Side-chain replacements in a minibinder against cellular retinoic acid-binding protein 1

The target was cellular retinoic acid-binding protein 1.

Target sequence: MDGWTKESVCREAAEETEDQSHTPGREMANFSGTWKMRSSENFDELLKALGVNAMLRKVAVAAASKPHVEIKQDGEHFYIKTSTTVRTTEISFQIGEEFNEETVDGRKCKSLATWETENKIYCKQTLVSGNGPKTFWSRELKGDELILVSLVI

Starting binder sequence: DLEARFERLLDELQKEGGPAPQIVFELIREAGFEAYRAKRQGDTRREERLFRRFQRRVRRVLEEQGVENEELIRQVMEFLDLIFRMIFQGAQQ

Backbone model:
């Protein structure tokens, strides 16, 4: 346990606002639906690992955002729209093909999403320029919850 | 002092309850991250434009949400100004 203290993990859980079929079985899961964030853990530690100053971290944690997430999935193609009252982000990607994105702290990166399991996609992010911590995310369908993990190494 | 101002604003917003206080913090967070991104990119030419844009945005959203507490509005705007100066002052040194 002691050799992995360099990682910072933020876990966020969202629940579906309208029922849709999420039958993972032998097929890859279908993430389509509308989702509302229910909880968030360790966001401060994630931002600290990214080098965000303490005051901005306090502001970010105090905001306690609970975004609305819309996912449209067609086979291996994903469209994910994440909305709060003040910010909307949209990404579209194909599994296995790089796409443009921003890290959690807003740096431009190239993202590459792949299936980790039948119900989990995992994304590696590479900064477009400069150096910095390595960042990743995953989205996993666990029953009626969508689990987003953000990881910094 | 900035820490003390943050704590006071947090207390006052929590006393208001409901979605308006949450929206205020979301606005301050967004403004702070945008300023932080601009600082990281070395884009000092945008500092004043960015600040004015967020000032207008914050005022507009407060009006739309029906926030009537004028002292609270003043505190929010002052805190936003302090956050921007803190972030960009560090970039100027």

All structures and outcomes here were computed predictions of the interface, not laboratory measurements.

Round 1. The starting design received F79W and M86G in helix 4, where F79 had rested against target V59 and M86 against target M55. Predicted affinity fell. The variant could not be placed reliably on the target. The larger ring may have crowded this hydrophobic patch, or glycine may have cost packing and helix stability.

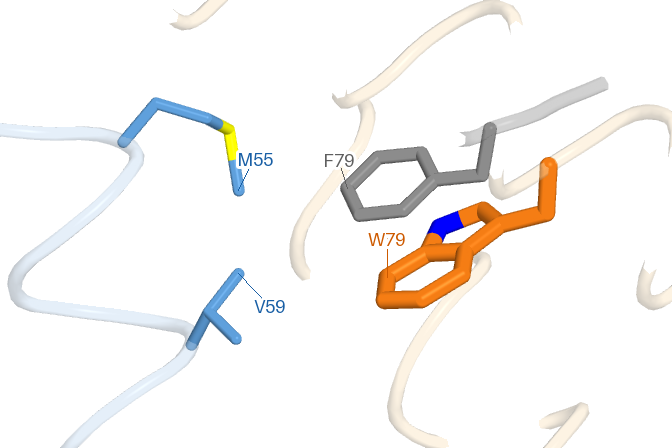
F79W beside target M55 and V59, with the old side chain in gray, the new one in orange and target residues in blue. In every panel, a dashed line is a polar contact in that particular model; a bond that most other predictions lack is treated as absent in the text.

Round 2. Q22S, V58L and Q65F were made in the starting design. Binder Q22 had grazed target residues A62 to S65, while V58 and Q65 in helix 3 had no persistent partners. The variant was a poorer predicted binder. Its position on the target was uncertain, and the sparse original contacts did not explain the decline.

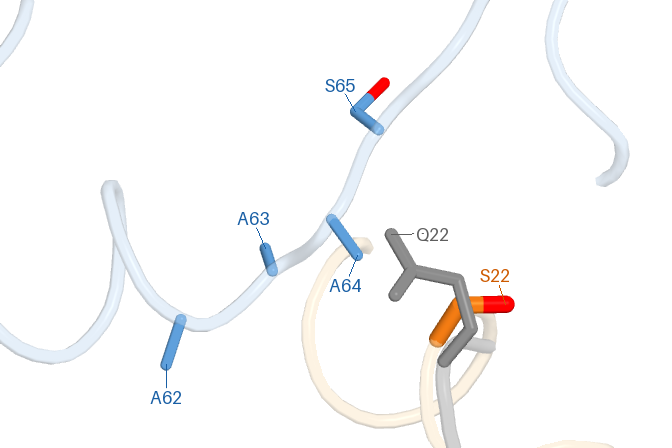
Q22S near target A62, A63, A64 and S65.

Round 3. F6L and L27E replaced a ring that lay across target M55, K58, V59 and A62 and a leucine that met target V86. The modelled interface deteriorated. L6 made no lasting contact and E27 only brushed V86. Binder F79 also left target V59, while binder I87 gained target N53, M55 and L56, suggesting that the binder shifted as its hydrophobic contacts weakened.

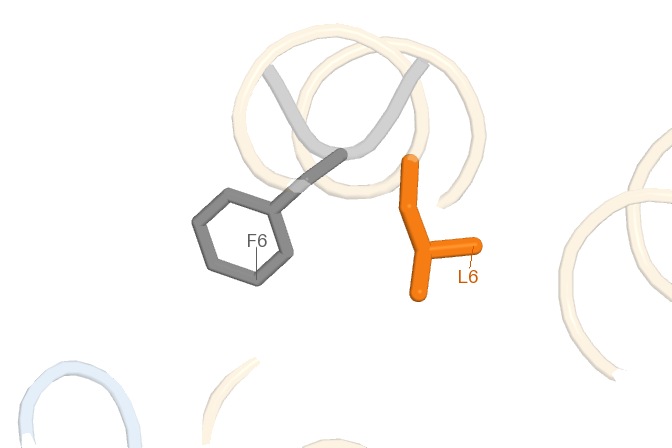
F6L, with the old binder superimposed on the new pose.

Round 4. L2Q, E30T and F79H were combined. Binder L2 had touched target M55, E30 had formed a salt bridge with target R87, and F79 had covered target V59. Predicted affinity fell sharply. No dependable arrangement emerged. Polar groups beside the methionine and valine were a plausible cost, but their effect could not be separated from that of E30T.

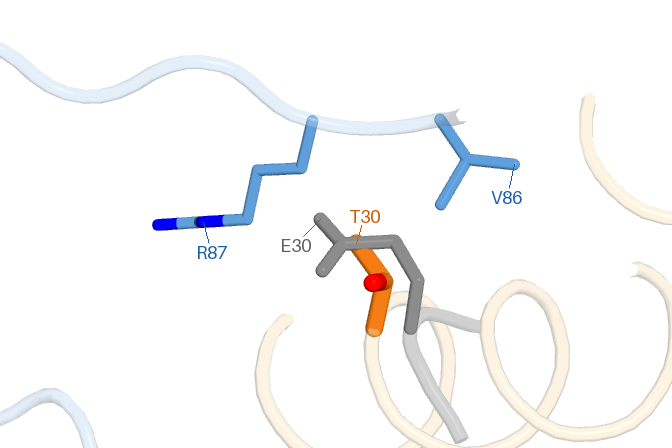
E30T beside target V86 and R87.

Round 5. F25K and F33V replaced two aromatics in helix 2. F25 had lain over target A62 and A63, and F33 against target L47, L56 and A60. The result was a much poorer predicted binder, so the starting design remained the current lead. The complex was ill defined, probably because neither a charged lysine nor a short valine offered a ring's broad nonpolar surface.

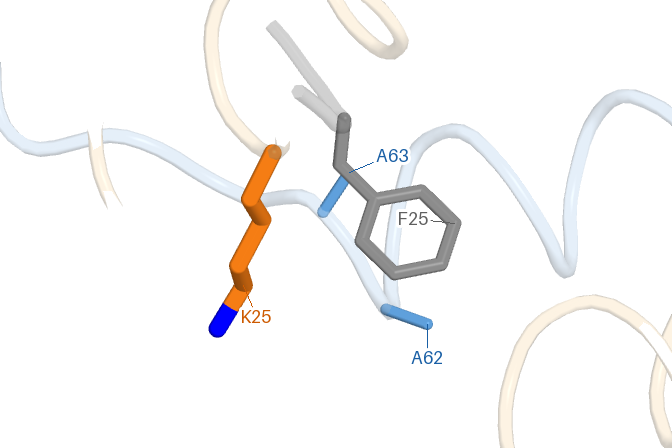
F25K beside target A62 and A63.

Round 6. The replacements were L10E, R29A and R37Q. L10 had no regular partner, R29 had touched target A60 and hydrogen-bonded to target S65, and R37 had met target G106 close to the positive target R87. Predicted affinity rose substantially, and the variant became the current lead. A29 kept the A60 contact, Q37 hydrogen-bonded to the backbone of target D105, and E10 skimmed target A62. Less charge repulsion and less bulk beside A60 may both have helped, although no replacement was tested alone.

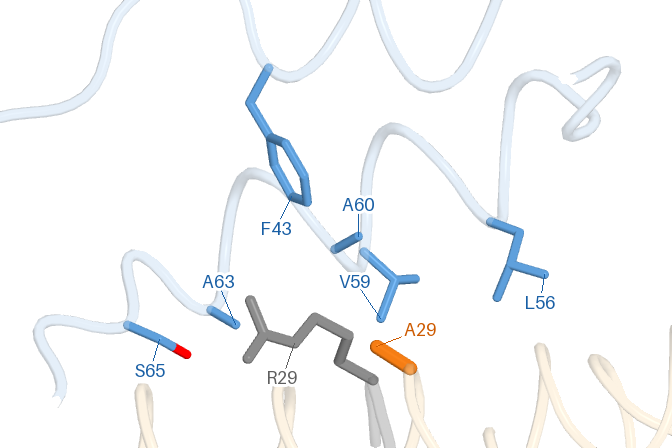
R29A among target F43, L56, V59, A60, A63 and S65.

Round 7. F25V and E30S were applied to the new lead, in which F25 spanned target V59, A62 and A63 and E30 only grazed target R87. The modelled interface deteriorated markedly. V25 retained the alanines but no longer reached V59, S30 stayed marginal, and binder A29 lost target A60. Reduced coverage of the target helix was a likely cause.

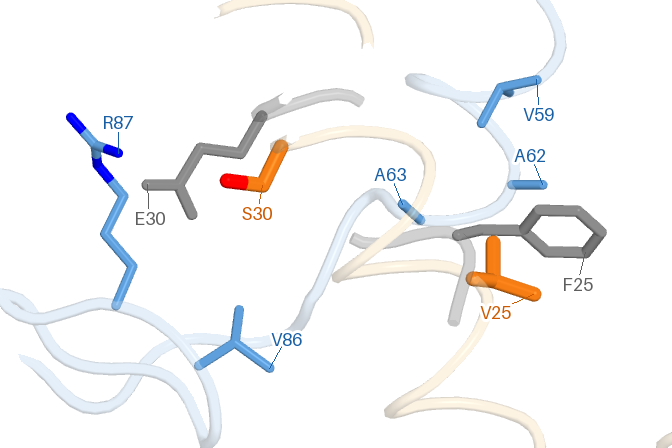
F25V and E30S with target V59, A62, A63, V86 and R87.

Round 8. E26A was paired with L27I. E26 had hydrogen-bonded to target S65 and T84 while lying against T84 and V86, and L27 had also contacted V86. Predicted affinity fell steeply. A26 made only glancing contact with target A63 and V86, and I27 had no stable partner. Alanine's inability to make side-chain hydrogen bonds probably contributed, along with looser packing around V86.

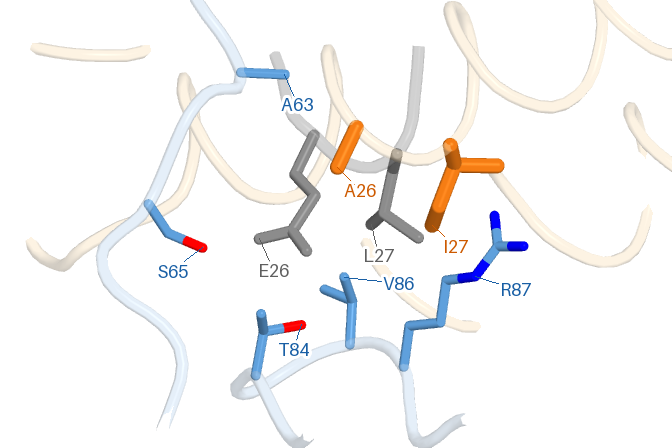
E26A and L27I with target A63, S65, T84, V86 and R87.

Round 9. Q22S and E30L altered two lightly engaged residues, Q22 near target A63 and S65 and E30 near target R87. The modelled interface improved, and both replacements entered the current lead. L30 packed against R87, whereas S22 remained peripheral. Binder Y36 exchanged its hydrogen bond to target G51 for one to N53, and binder F33 lost target L47 and A60. Leucine plausibly suited the nonpolar stem of the arginine, though a contribution from Q22S could not be excluded.

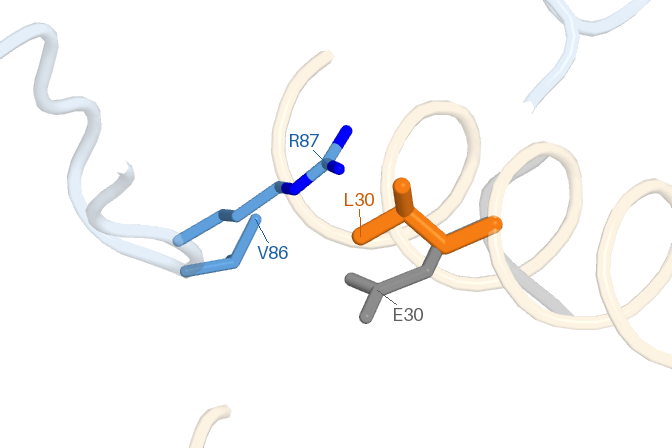
E30L beside target V86 and R87.

Round 10. F6K and R57N replaced the ring on target M55, K58, V59 and A62 and a helix 3 arginine that hydrogen-bonded to the backbone of target V86. This gave a far poorer predicted binder, with no reliable placement. Lysine would have brought positive charge to a largely nonpolar patch beside K58, and asparagine may have been too short to reach the backbone.

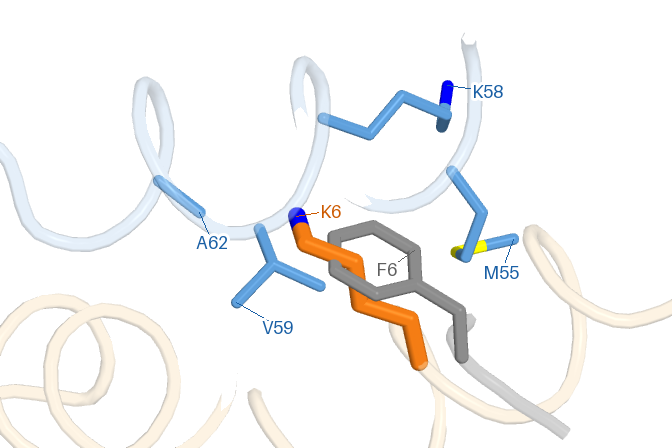
F6K with target M55, K58, V59 and A62, the variant overlaid on the earlier design's pose.

Round 11. I28L and F33H were introduced where I28 had met target V59 and F33 had met target V52, L56 and D105. Predicted affinity fell. L28 scarcely reached V59, and H33 kept only D105. A new salt bridge from binder R40 to D105 and added packing by binder M86 apparently did not offset the hydrophobic contacts lost from helix 2.

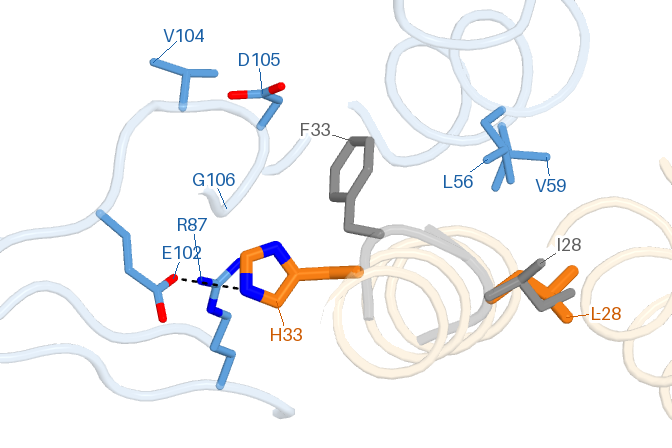
F33H and I28L with target residues including L56, V59 and D105.

Round 12. L27I was combined with Q37E. L27 had rested on target V86, and Q37 on target G106 and R107. Predicted affinity was essentially unchanged, and the current lead was retained. I27 held V86 this time, which pointed to E26A as the likelier liability in round 8. E37 merely brushed R107, so the opposite charge brought no evident benefit.

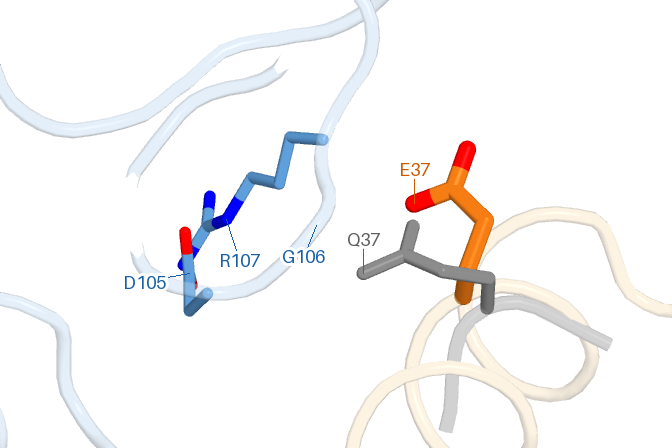
Q37E beside target D105, G106 and R107.

Round 13. F79L and M86L placed leucines in helix 4, where F79 had contacted target M55 and V59 and M86 had contacted target N53. The modelled interface held about level, and neither replacement was carried forward. Both leucines preserved those contacts, and L86 added M55. Position 79 therefore seemed to need a fitting hydrophobic group, but not necessarily a ring.

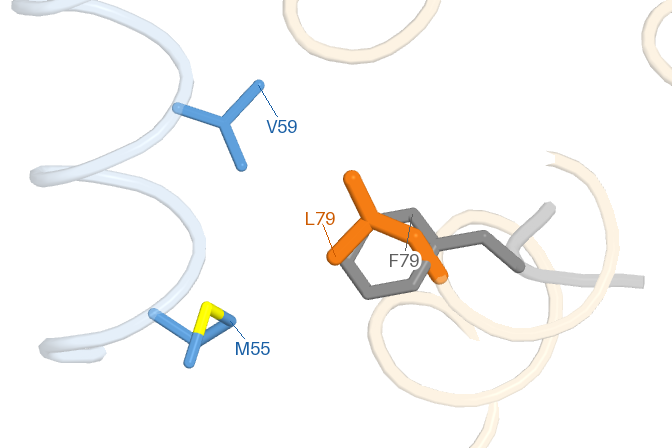
F79L beside target M55 and V59.

Round 14. L27Y and M86S changed the residues lying against target V86 and N53, respectively. A large fall in predicted affinity followed. Y27 still packed against V86, but S86 hardly met N53, binder Y36 lost its hydrogen bond to N53, and binder I23 left V86. The bulkier ring, the shorter polar side chain or both may have unsettled these neighbours.

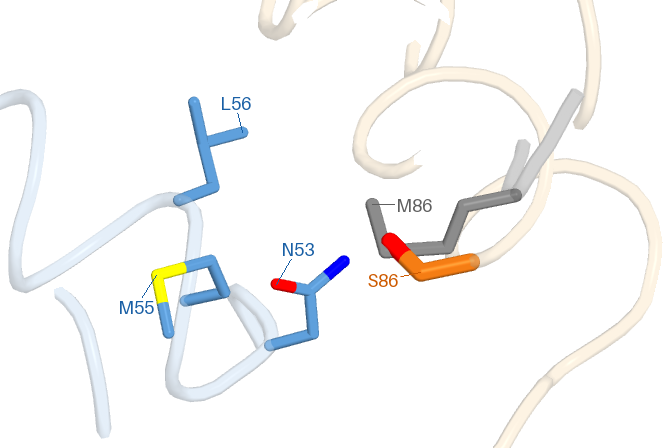
M86S near target N53, M55 and L56.

Round 15. L27G and R40Q were tested together. L27 had covered target V86, and R40 had lain against target R107 despite their like charges. The modelled interface deteriorated severely, leaving the binder's position unresolved. Any relief of repulsion was perhaps outweighed by lost packing and by glycine's tendency to destabilize a helix.

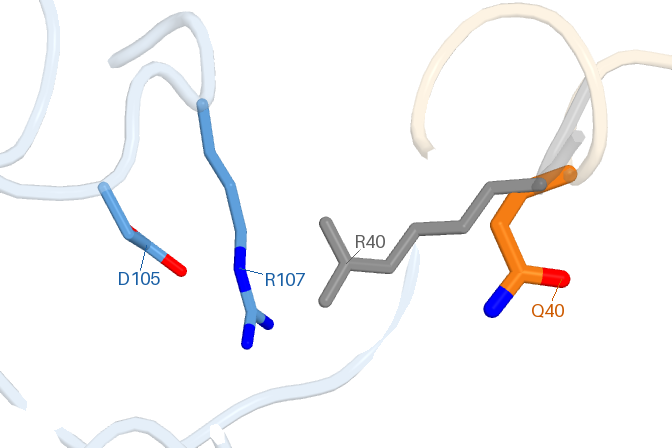
R40Q with target D105 and R107, the variant overlaid on the earlier design's pose.

Round 16. The current lead received E3I, A29L and V61Y. E3 had touched target M55 and formed a salt bridge with target K58, A29 had sat against target A60, and V61 had grazed target V86. The variant was a much poorer predicted binder and had no trustworthy pose. Branched leucine may have crowded A60, but the removed salt bridge or the large tyrosine could also have been responsible.

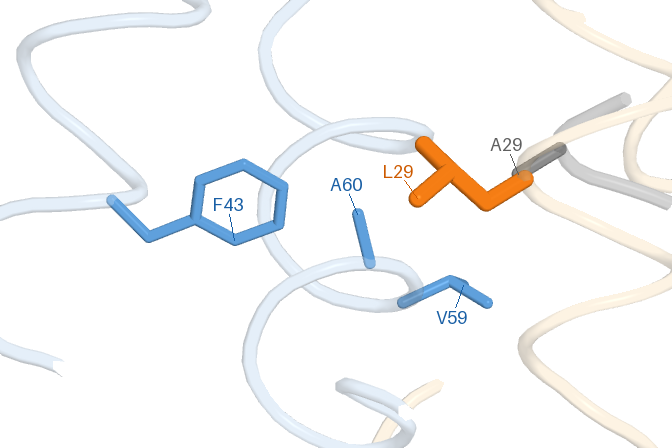
A29L beside target F43, V59 and A60.

Round 17. E3A, F25L and M86I were made together. E3 had engaged target M55 and K58, F25 had covered target V59, A62 and A63, and M86 had met target N53. Predicted affinity fell considerably. L25 retained only A63, while A3 and I86 made faint contact with their former partners. The loss of V59 echoed round 7 and suggested that position 25 needed the ring's reach, although all three sites had loosened.

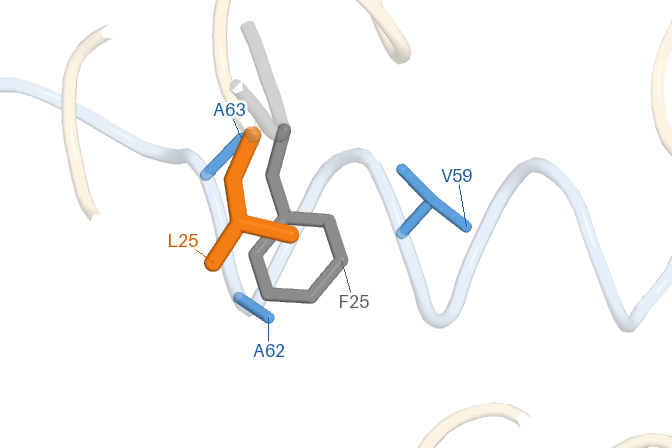
F25L beside target V59, A62 and A63.

The best design overall came from round 9 and carried L10E, Q22S, R29A, E30L and R37Q. It was a far better predicted binder than the starting design, and its interface was modelled with confidence.

Final binder sequence: DLEARFERLEDELQKEGGPAPSIVFELIALAGFEAYQAKRQGDTRREERLFRRFQRRVRRVLEEQGVENEELIRQVMEFLDLIFRMIFQGAQQ

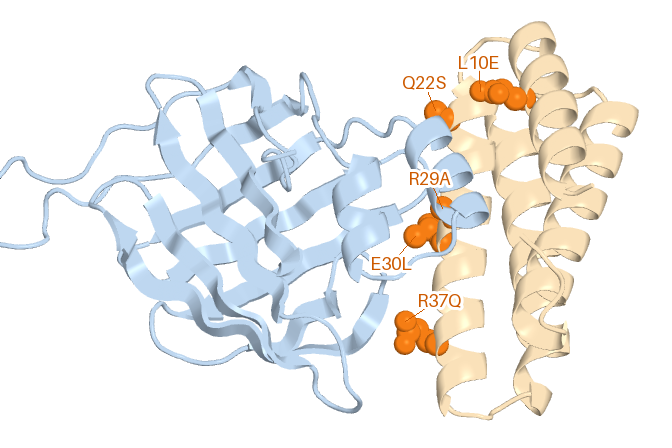
The final complex, with the target in pale blue, the binder in pale orange and side chains that differ from the start as orange spheres.

The predictions favored broad hydrophobic coverage of the target surface from V52 to A63. Binder F6, F25 and F33 supplied it, supported by L2, I28 and either phenylalanine or leucine at position 79. Methionine or leucine served at position 86, beside target N53. At target T84 to R87, the preferred binder offered hydrogen bonds from E26 and R57, with nonpolar packing from I23, L30 and leucine or isoleucine at position 27. A small alanine at position 29 and the removal of positive charge at position 37 accompanied the largest predicted gain.

The predictions disfavored variants with smaller or more polar residues at binder positions 6, 25 and 33, alanine at 26, leucine at 29, or glycine or serine at 86. The same held for tryptophan or histidine at 79 and for glutamate, tyrosine or glycine at 27. Because every round combined replacements, these preferences for individual positions remained inferences.